Mutations in a minibinder against epoxide hydrolase EphG

The target was the epoxide hydrolase EphG from Actinomycetes.

Target sequence: MTSTDLDATASIAVVERFLTALAHSDVDAAVALTTDDLVWHNVGVPPLRGARAIRTLRGLALPWMRFDVILHNVASDGSVVLTERTDLLALGPVTLEFWVCGTFELRDGKVAVWRDYFSMRDMLRGLAVGVGRLVLGRRGGRSSGYLGA

Starting binder sequence: SPFGGLSGAEQRRAAREFRREAARELRRAPAPLRRFIAVVMRETAREYRAARRRGERVSDDEQVEDAAFILYLIRALLPFEDLVVRLIRLALR

Backbone model:
């Protein structure tokens, strides 16, 4: 047994708790799991840092918006958690789903870096599907694997 | 800070200009984007008030960076939010 194995399990649990809090719109719980100097980086645009990152994250608590996630694969070396996800963003009556690979760096048991990689093409595809679903009703249904379910 | 080379007066002027431009762009923005930006602005203001209660003052450099950040968020999100709203309106017509 090594400290790496114990750290990996605990690190994955922190990230799962963080994402679950966001999926339940519990922004206070989510923020409590981040460091004050959080870096929130959607690759392709400049990273958000510290207070600005936290203020922006609190915008996810709006009733008009919902965030949710399916975790497909998760791995950790102890201090870094790698995830492959389907993220859901609900913007009023439209839900868009898109594929994301992201990393979380932890410090002192909290998320210090949240860095996501996703393509704009995949987001636009997800938006087109979401609008089509709205127009045609909900015959296709959504996956039941979401953390917020 | 990209504004660290400016005097305090220049920083205050730049912050006012960023705020004015942000207000203009928000008037044209879809309501969901306006509501999101309002949360970010409210949290910023809350932090400024908390600093005052501690006897502190947010620097002019930090204030101009916060104002520029608001304008950046508006401009970064506007094309996507405008597209989403337009597609919803078309789908529900």
């Amino acid at each position: 047994m090594t400290s790496t194995d114990l750290d990996a399990t605990a690190s994955i649990a922190v990230v799962e708790r963080f994402l679950t809090a966001l999926a339940h719109s519990d922004v206070d719980a989510a923020v409590a799991l981040t460091t004050d100097d959080l870096v929130w980086h959607n690759v392709g645009v400049p990273p958000l840092r510290g207070a600005r990152a936290i203020r922006t994250l609190r915008g996810l608590a709006l009733p008009w918006m919902r965030f949710d996630v399916i975790l497909h694969n998760v791995a950790s070396d102890g201090s870094v958690v790698l995830t492959e996800r389907t993220d859901l963003l609900a913007l009023g009556p439209v839900t868009l789903e898109f594929w994301v690979c992201g990393t979380f760096e932890l410090r002192d048991g909290k998320v210090a870096v949240w860095r996501d990689y996703f393509s704009m093409r995949d987001m636009l595809r997800g938006l087109a599907v979401g609008v089509g679903r709205l127009v045609l009703g909900r015959r296709g249904g959504r996956s039941s694997g979401y953390l917020g379910a | 800070s990209p504004f660290g080379g400016l005097s305090g007066a220049e920083q205050r002027r730049a912050a006012r200009e960023f705020r004015r431009e942000a207000a203009r762009e928000l008037r044209r923005a879809p309501a969901p984007l306006r509501r999101f930006i309002a949360v970010v602005m409210r949290e910023t203001a809350r932090e400024y008030r908390a600093a005052r209660r501690r006897g502190e003052r947010v620097s002019d450099d930090e204030q101009v960076e916060d104002a520029a950040f608001i304008l950046y968020l508006i401009r970064a999100l506007l094309p996507f939010e405008d597209l989403v709203v337009r597609l919803i309106r078309l789908a529900l017509r």

Nothing here was measured at the bench; the structures and outcomes alike came from computational prediction.

1. The first variant carried E65D and L73F, and it came out far behind the starting design in the prediction. The binder's Glu65 had formed a salt bridge with the target's Arg52, while Leu73 had just grazed the target's Thr56. The variant could not be placed reliably on the target, so the fault could have lain with the shorter acid, the bulkier ring or both. The starting sequence remained the working design.

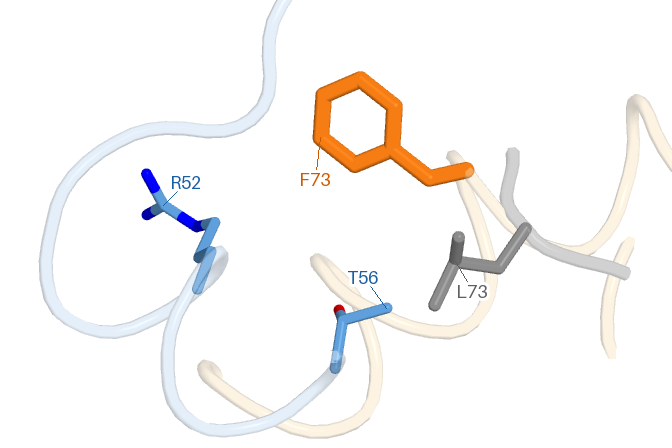
L73F overlaid on the earlier pose near target Arg52 and Thr56, with the old side chain gray, the new one orange and target residues blue. Here and below, any dashes link polar atoms that lie close in one sampled model; a bond that most other predictions lack is treated as absent in the text.

2. With D66F and V84A, predicted affinity was much lower. In the binder's third helix, Asp66 had paired with both Arg52 and Arg55 of the target, and Val84 had rested against the target's Leu91 and Leu127. No dependable complex emerged. A charge and some hydrophobic bulk were removed together, so their costs could not be separated.

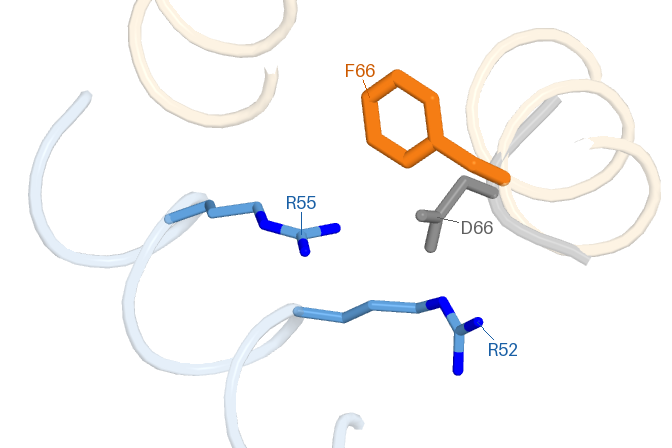
D66F overlaid on the earlier pose, with target Arg52 and Arg55.

3. E47I, in the binder's second helix, was predicted to diminish binding sharply. Glu47 had lain against the target's Arg55 and formed a salt bridge with it. Isoleucine offered a nonpolar surface but no charge to answer the arginine, which may be why the binder's placement became uncertain.

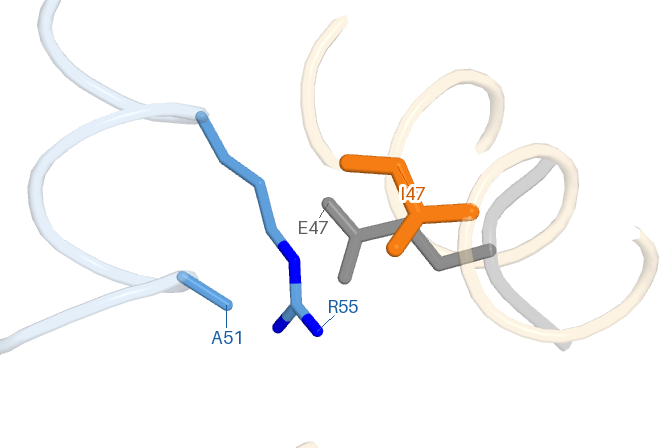
E47I overlaid on the earlier pose, with target Ala51 and Arg55.

4. D66Y on its own was predicted to be very harmful, and it left no trustworthy binding arrangement. A large, neutral tyrosine could not reproduce the salt bridges from the binder's Asp66 to the target's Arg52 and Arg55. This suggested that losing the aspartate might also have been enough to explain the second variant.

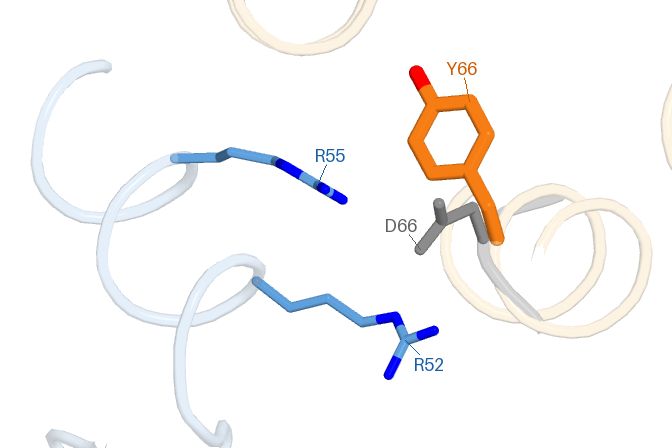
D66Y overlaid on the earlier pose, with target Arg52 and Arg55.

5. The E47D variant was predicted to bind much more tightly, and it became the working design. Like the glutamate before it, the binder's Asp47 leaned on the target's Arg55 and formed a salt bridge with it, so the contacts alone did not explain the gain. Perhaps aspartate, one methylene shorter and less flexible, held the same charge in a better position.

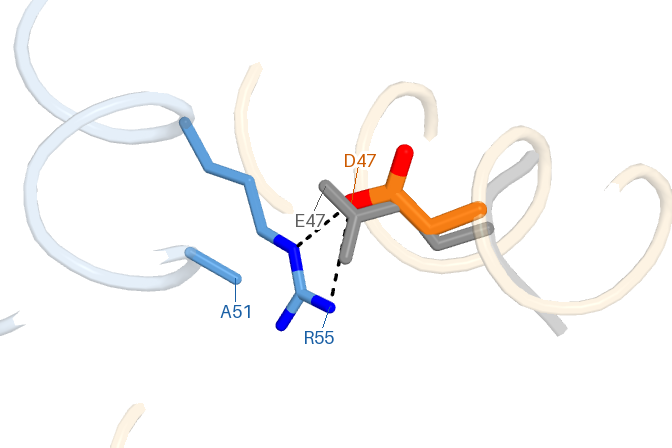
E47D, with target Ala51 and Arg55.

6. Combining T44Y with D47Q put the variant far behind the working design in the prediction, with no reliable pose. The binder's Thr44 and Asp47 had both touched the target's Arg55. Glutamine's neutral amide could not keep the salt bridge, and tyrosine may have crowded the arginine, but neither mutation was tested alone.

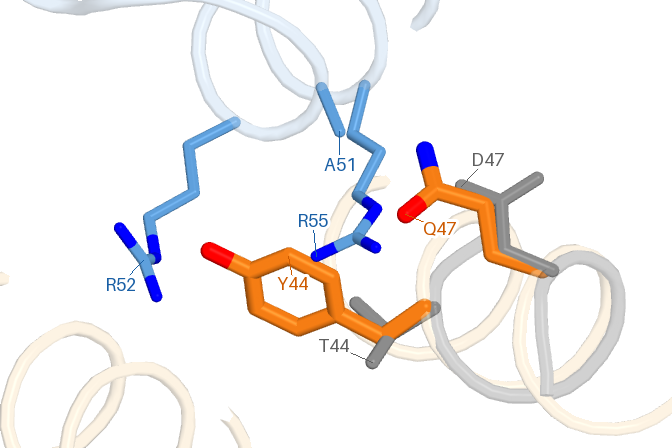
D47Q and T44Y overlaid on the earlier pose, with target Ala51, Arg52 and Arg55.

7. R35E and E81F together were predicted to boost binding. The binder's Arg35 had only brushed the target's Leu62 and Trp64, and Glu81 had made no consistent contact. Now Glu35 lay against Trp64 and hydrogen-bonded to it, while Phe81 met the same tryptophan from the third helix. An indole offers both a hydrogen-bond donor and a broad aromatic face, so either mutation could have helped. Both were carried into the working design.

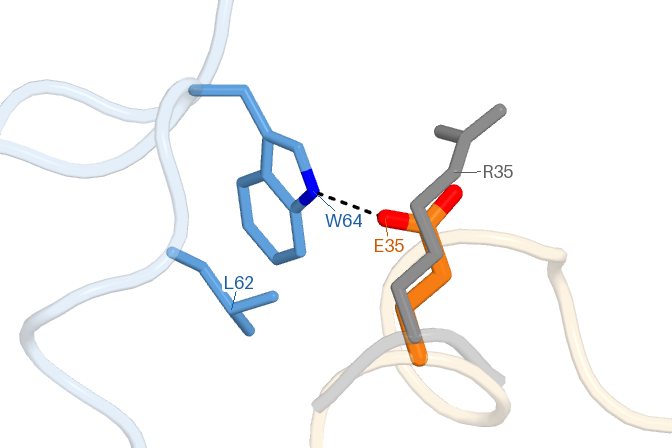
R35E, with target Leu62 and Trp64.

8. F69S was predicted to be harmless, though it brought no gain and was not kept. The binder's Phe69 had covered the target's Leu48 and Arg52, whereas the small, polar serine reached only Arg52. Apparently the ring's hydrophobic contact with Leu48 was dispensable.

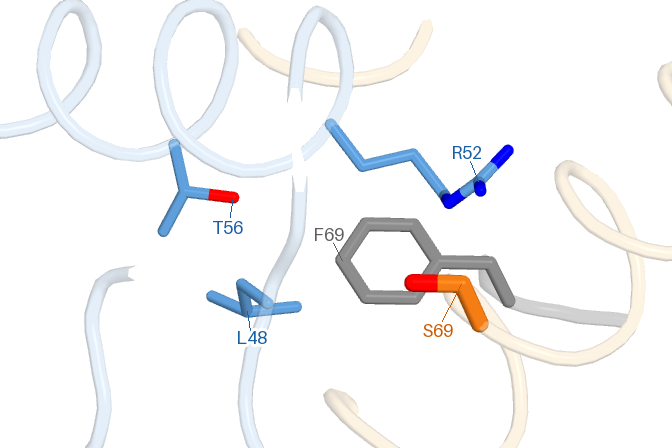
F69S, with target Leu48, Arg52 and Thr56.

9. After F36Y, predicted affinity was about the same. The binder's Tyr36 kept the ring's contacts with the target's Thr56, Gly59, Leu62 and Met65, and added a hydrogen bond to the Thr56 backbone. Elsewhere, binder Leu73 settled against target Thr56, and binder Phe80 against target Leu96. The new bond may only have repaid the cost of taking a hydroxyl out of water. Phe36 stayed.

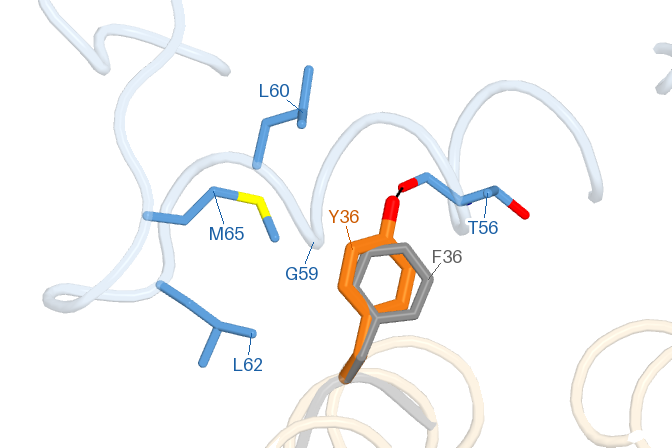
F36Y, with target Thr56, Gly59, Leu60, Leu62 and Met65.

10. I88F came out level with the working design in the prediction. The binder's Ile88 had sat against the target's Pro93 and Val94, and the larger phenylalanine also reached Leu134. Binder Phe80 and Val84 picked up hydrophobic contacts too, but binder Leu92 lost its hold on Leu134. The packing seemed to have been redistributed with no net benefit, and Ile88 was retained.

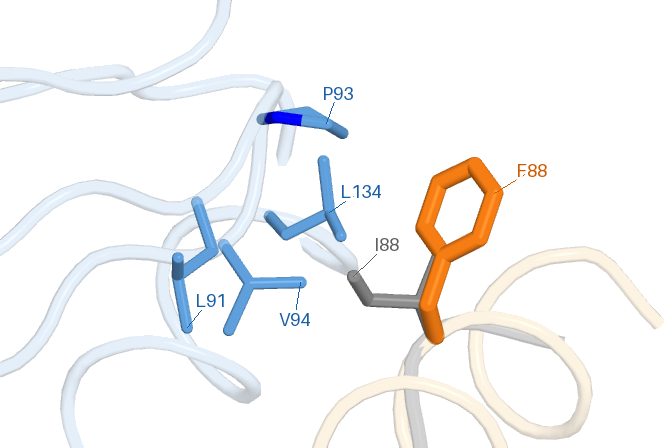
I88F, with target Leu91, Pro93, Val94 and Leu134.

11. The variant with E65M and D66K was predicted to bind far more weakly, and no convincing complex was found. The binder's Glu65 and Asp66 had both paired with the target's Arg52, and Asp66 with Arg55 as well. Methionine removed one negative charge and lysine reversed the other, probably turning attraction into repulsion. The result matched the earlier replacements of Asp66, though the share due to E65M was unknown.

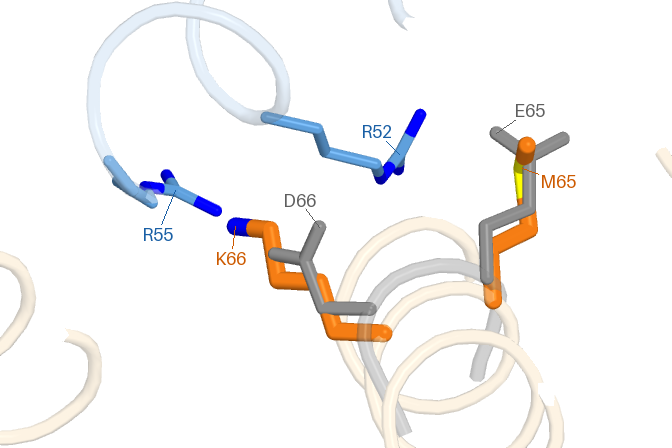
D66K and E65M overlaid on the earlier pose, with target Arg52 and Arg55.

12. F80H made little difference to predicted binding and was set aside. In the working design, the binder's Phe80 had nestled against the target's Leu91 and Met123; the smaller, more polar histidine merely skimmed the target's Met120. Although phenylalanine suited those nonpolar neighbors, the interface did not appear to depend on it.

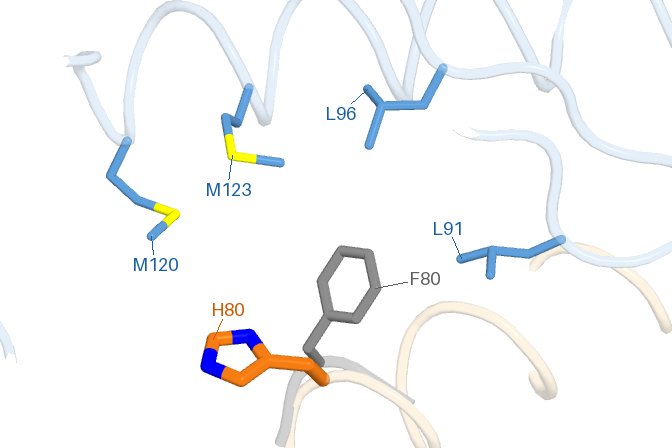
F80H, with target Leu91, Leu96, Met120 and Met123.

13. L83A was predicted to be neither helpful nor harmful. The binder's Leu83 had touched the target's Leu127, while alanine made no lasting contact, and binder Phe80 gained one with target Leu96. Leu127 had other partners in the binder's Val84 and Leu87, which may have cushioned the loss. The working design kept Leu83.

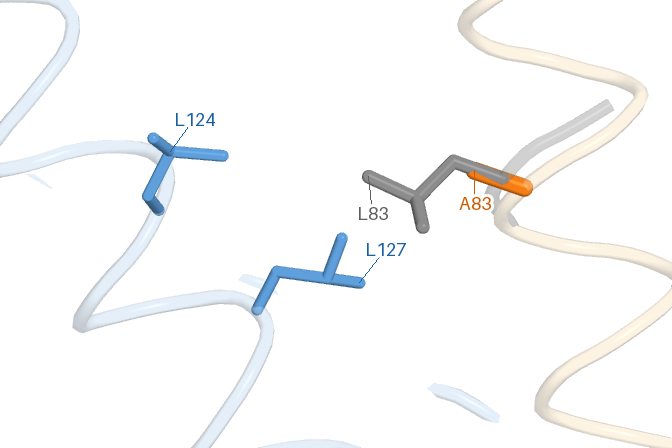
L83A, with target Leu124 and Leu127.

14. Pairing V84L with I88V left predicted affinity essentially unchanged. Growing from valine to leucine, binder residue 84 kept the target's Leu91 and exchanged Leu127 for Val94. Shrinking to valine, residue 88 kept the target's Pro93 and let go of Val94. This hydrophobic patch seemed to accept either distribution of bulk, and neither mutation was adopted.

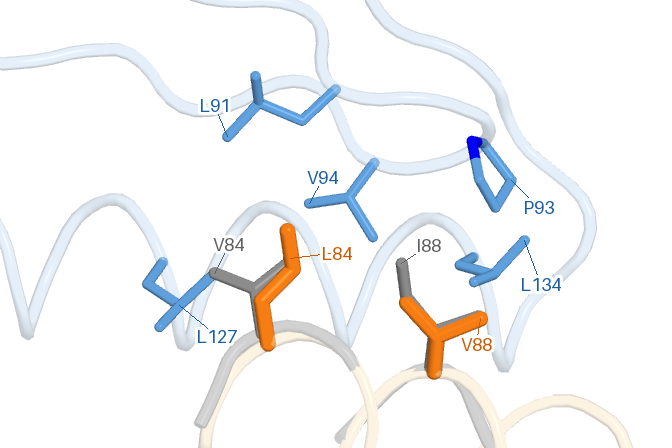
V84L and I88V, with target Leu91, Pro93, Val94, Leu127 and Leu134.

15. With P32Y, the binder was predicted to bind about as tightly as before. Its Pro32, in the second helix, had rested on the target's Trp64. Tyrosine preserved that contact and extended to the target's Gly92, while binder Phe80 again met target Leu96. The extra contacts brought no evident advantage, so proline remained.

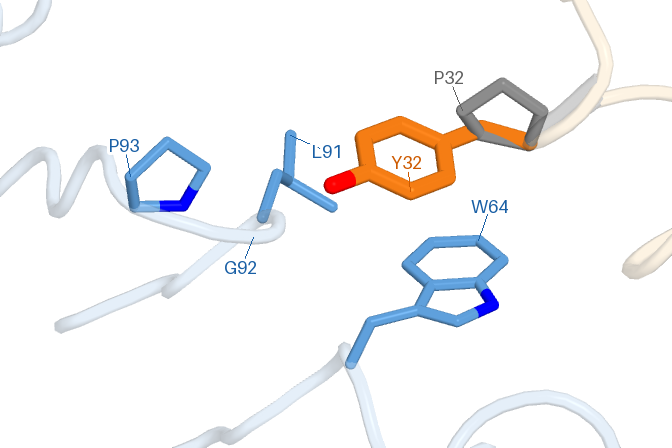
P32Y, with target Trp64, Leu91, Gly92 and Pro93.

16. E65R and F81L together came out roughly even in the prediction and were not carried forward. The binder's Arg65 put a positive charge beside the target's Arg52, where there had been a salt bridge, but binder Glu62 formed a new bridge to Arg52 and may have compensated. Leu81 gave up the phenylalanine's contact with target Trp64 and only grazed target Leu91. That hinted that Phe81 was not essential, without settling which mutation had helped the seventh variant.

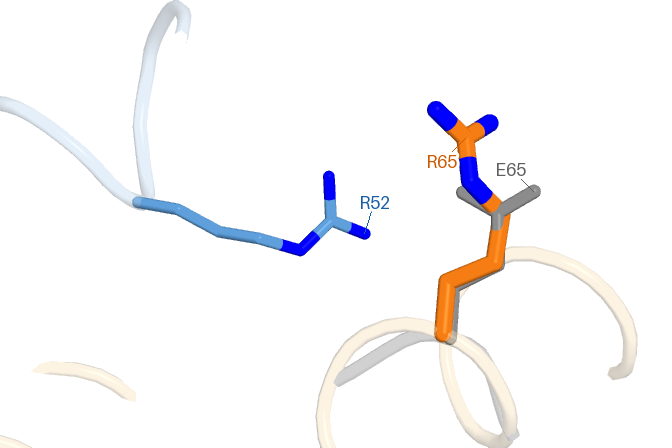
E65R, with target Arg52.

17. E43F was predicted to leave binding much as it was. The binder's Glu43 had lain along the target's Arg55 and Arg58, with a salt bridge to Arg58. Phenylalanine lost the bridge but touched both arginines, and binder Phe80 gained contact with target Leu96. Aromatic rings can interact favorably with arginine's guanidinium group, which might have offset the lost charge. Glu43 stayed in place.

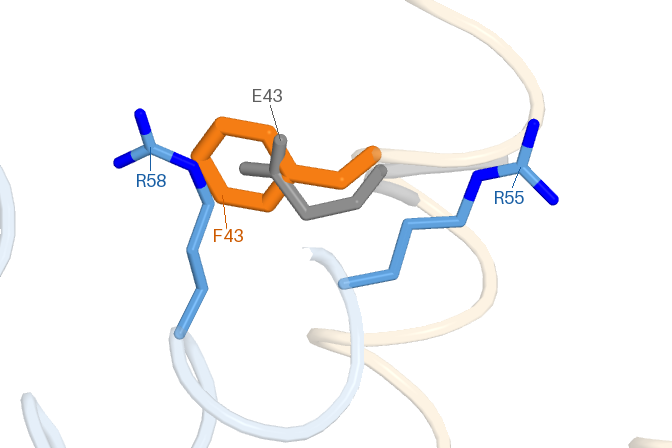
E43F, with target Arg55 and Arg58.

18. For T44E with E65D, predicted affinity was far lower. The binder's Glu44 kept threonine's contact with the target's Arg55 and added a salt bridge, while Asp65 had a backbone hydrogen bond to target Arg52 in place of the former bridge. Binder Glu35, Val40 and Tyr72 gained contacts, but Val39 came away from target Gly59, and Glu43 no longer lay against Arg55 and Arg58. The rearrangement may have cost more than the new bridge supplied, though neither mutation could be blamed individually.

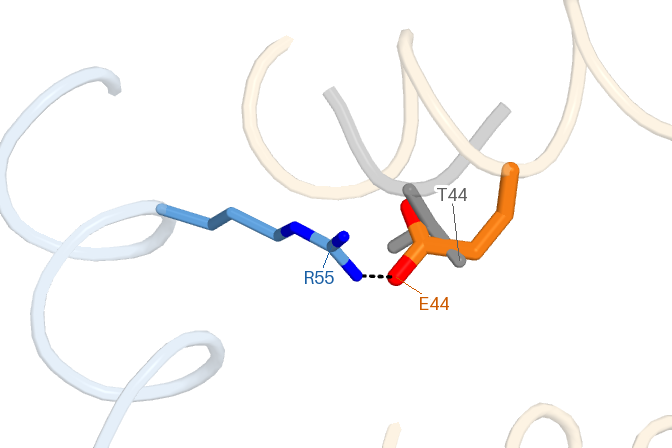
T44E, with target Arg55.

The best design overall was the seventh variant, which carried R35E, E47D and E81F and came out far ahead of the starting design in the prediction, with a confidently modelled interface.

Its sequence: SPFGGLSGAEQRRAAREFRREAARELRRAPAPLREFIAVVMRETARDYRAARRRGERVSDDEQVEDAAFILYLIRALLPFFDLVVRLIRLALR

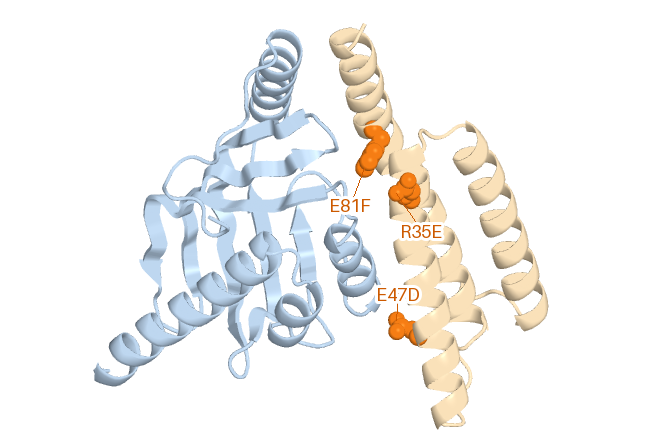
The whole final complex, with the target pale blue, the binder pale orange and the side chains changed by R35E, E47D and E81F as orange spheres.

So what did this target want from a binder? Above all, the predictions favored short acidic side chains facing its Arg52 and Arg55. At binder position 47, aspartate did much better than glutamate, and isoleucine much worse. Binder Asp66 bridged both arginines, and every variant that replaced it fell far behind. Around the target's Trp64, the predictions favored Glu35 and Phe81 as a pair, supplying a hydrogen bond and aromatic packing.

The hydrophobic contacts were more forgiving. Binder Phe36 and Val39 lay near the target's Gly59 and Leu62, and the third helix covered the patch around the target's Leu91, Val94 and Leu127. Larger side chains at binder positions 32, 36 and 88 gave no predicted gain, while smaller ones at 69, 80 and 83 were tolerated one at a time. Even the acids at 43 and 65 could be replaced in variants where an aromatic ring or a neighboring acid engaged the arginine.

The predictions argued against removing the negative charge at 47 or 66. They also suggested caution with enlarging Thr44 or shortening Glu65, although those changes were only tested alongside another mutation. They favored keeping Asp47 and Asp66 against the arginines, with partners for Trp64 and a nonpolar face along the rest of the site.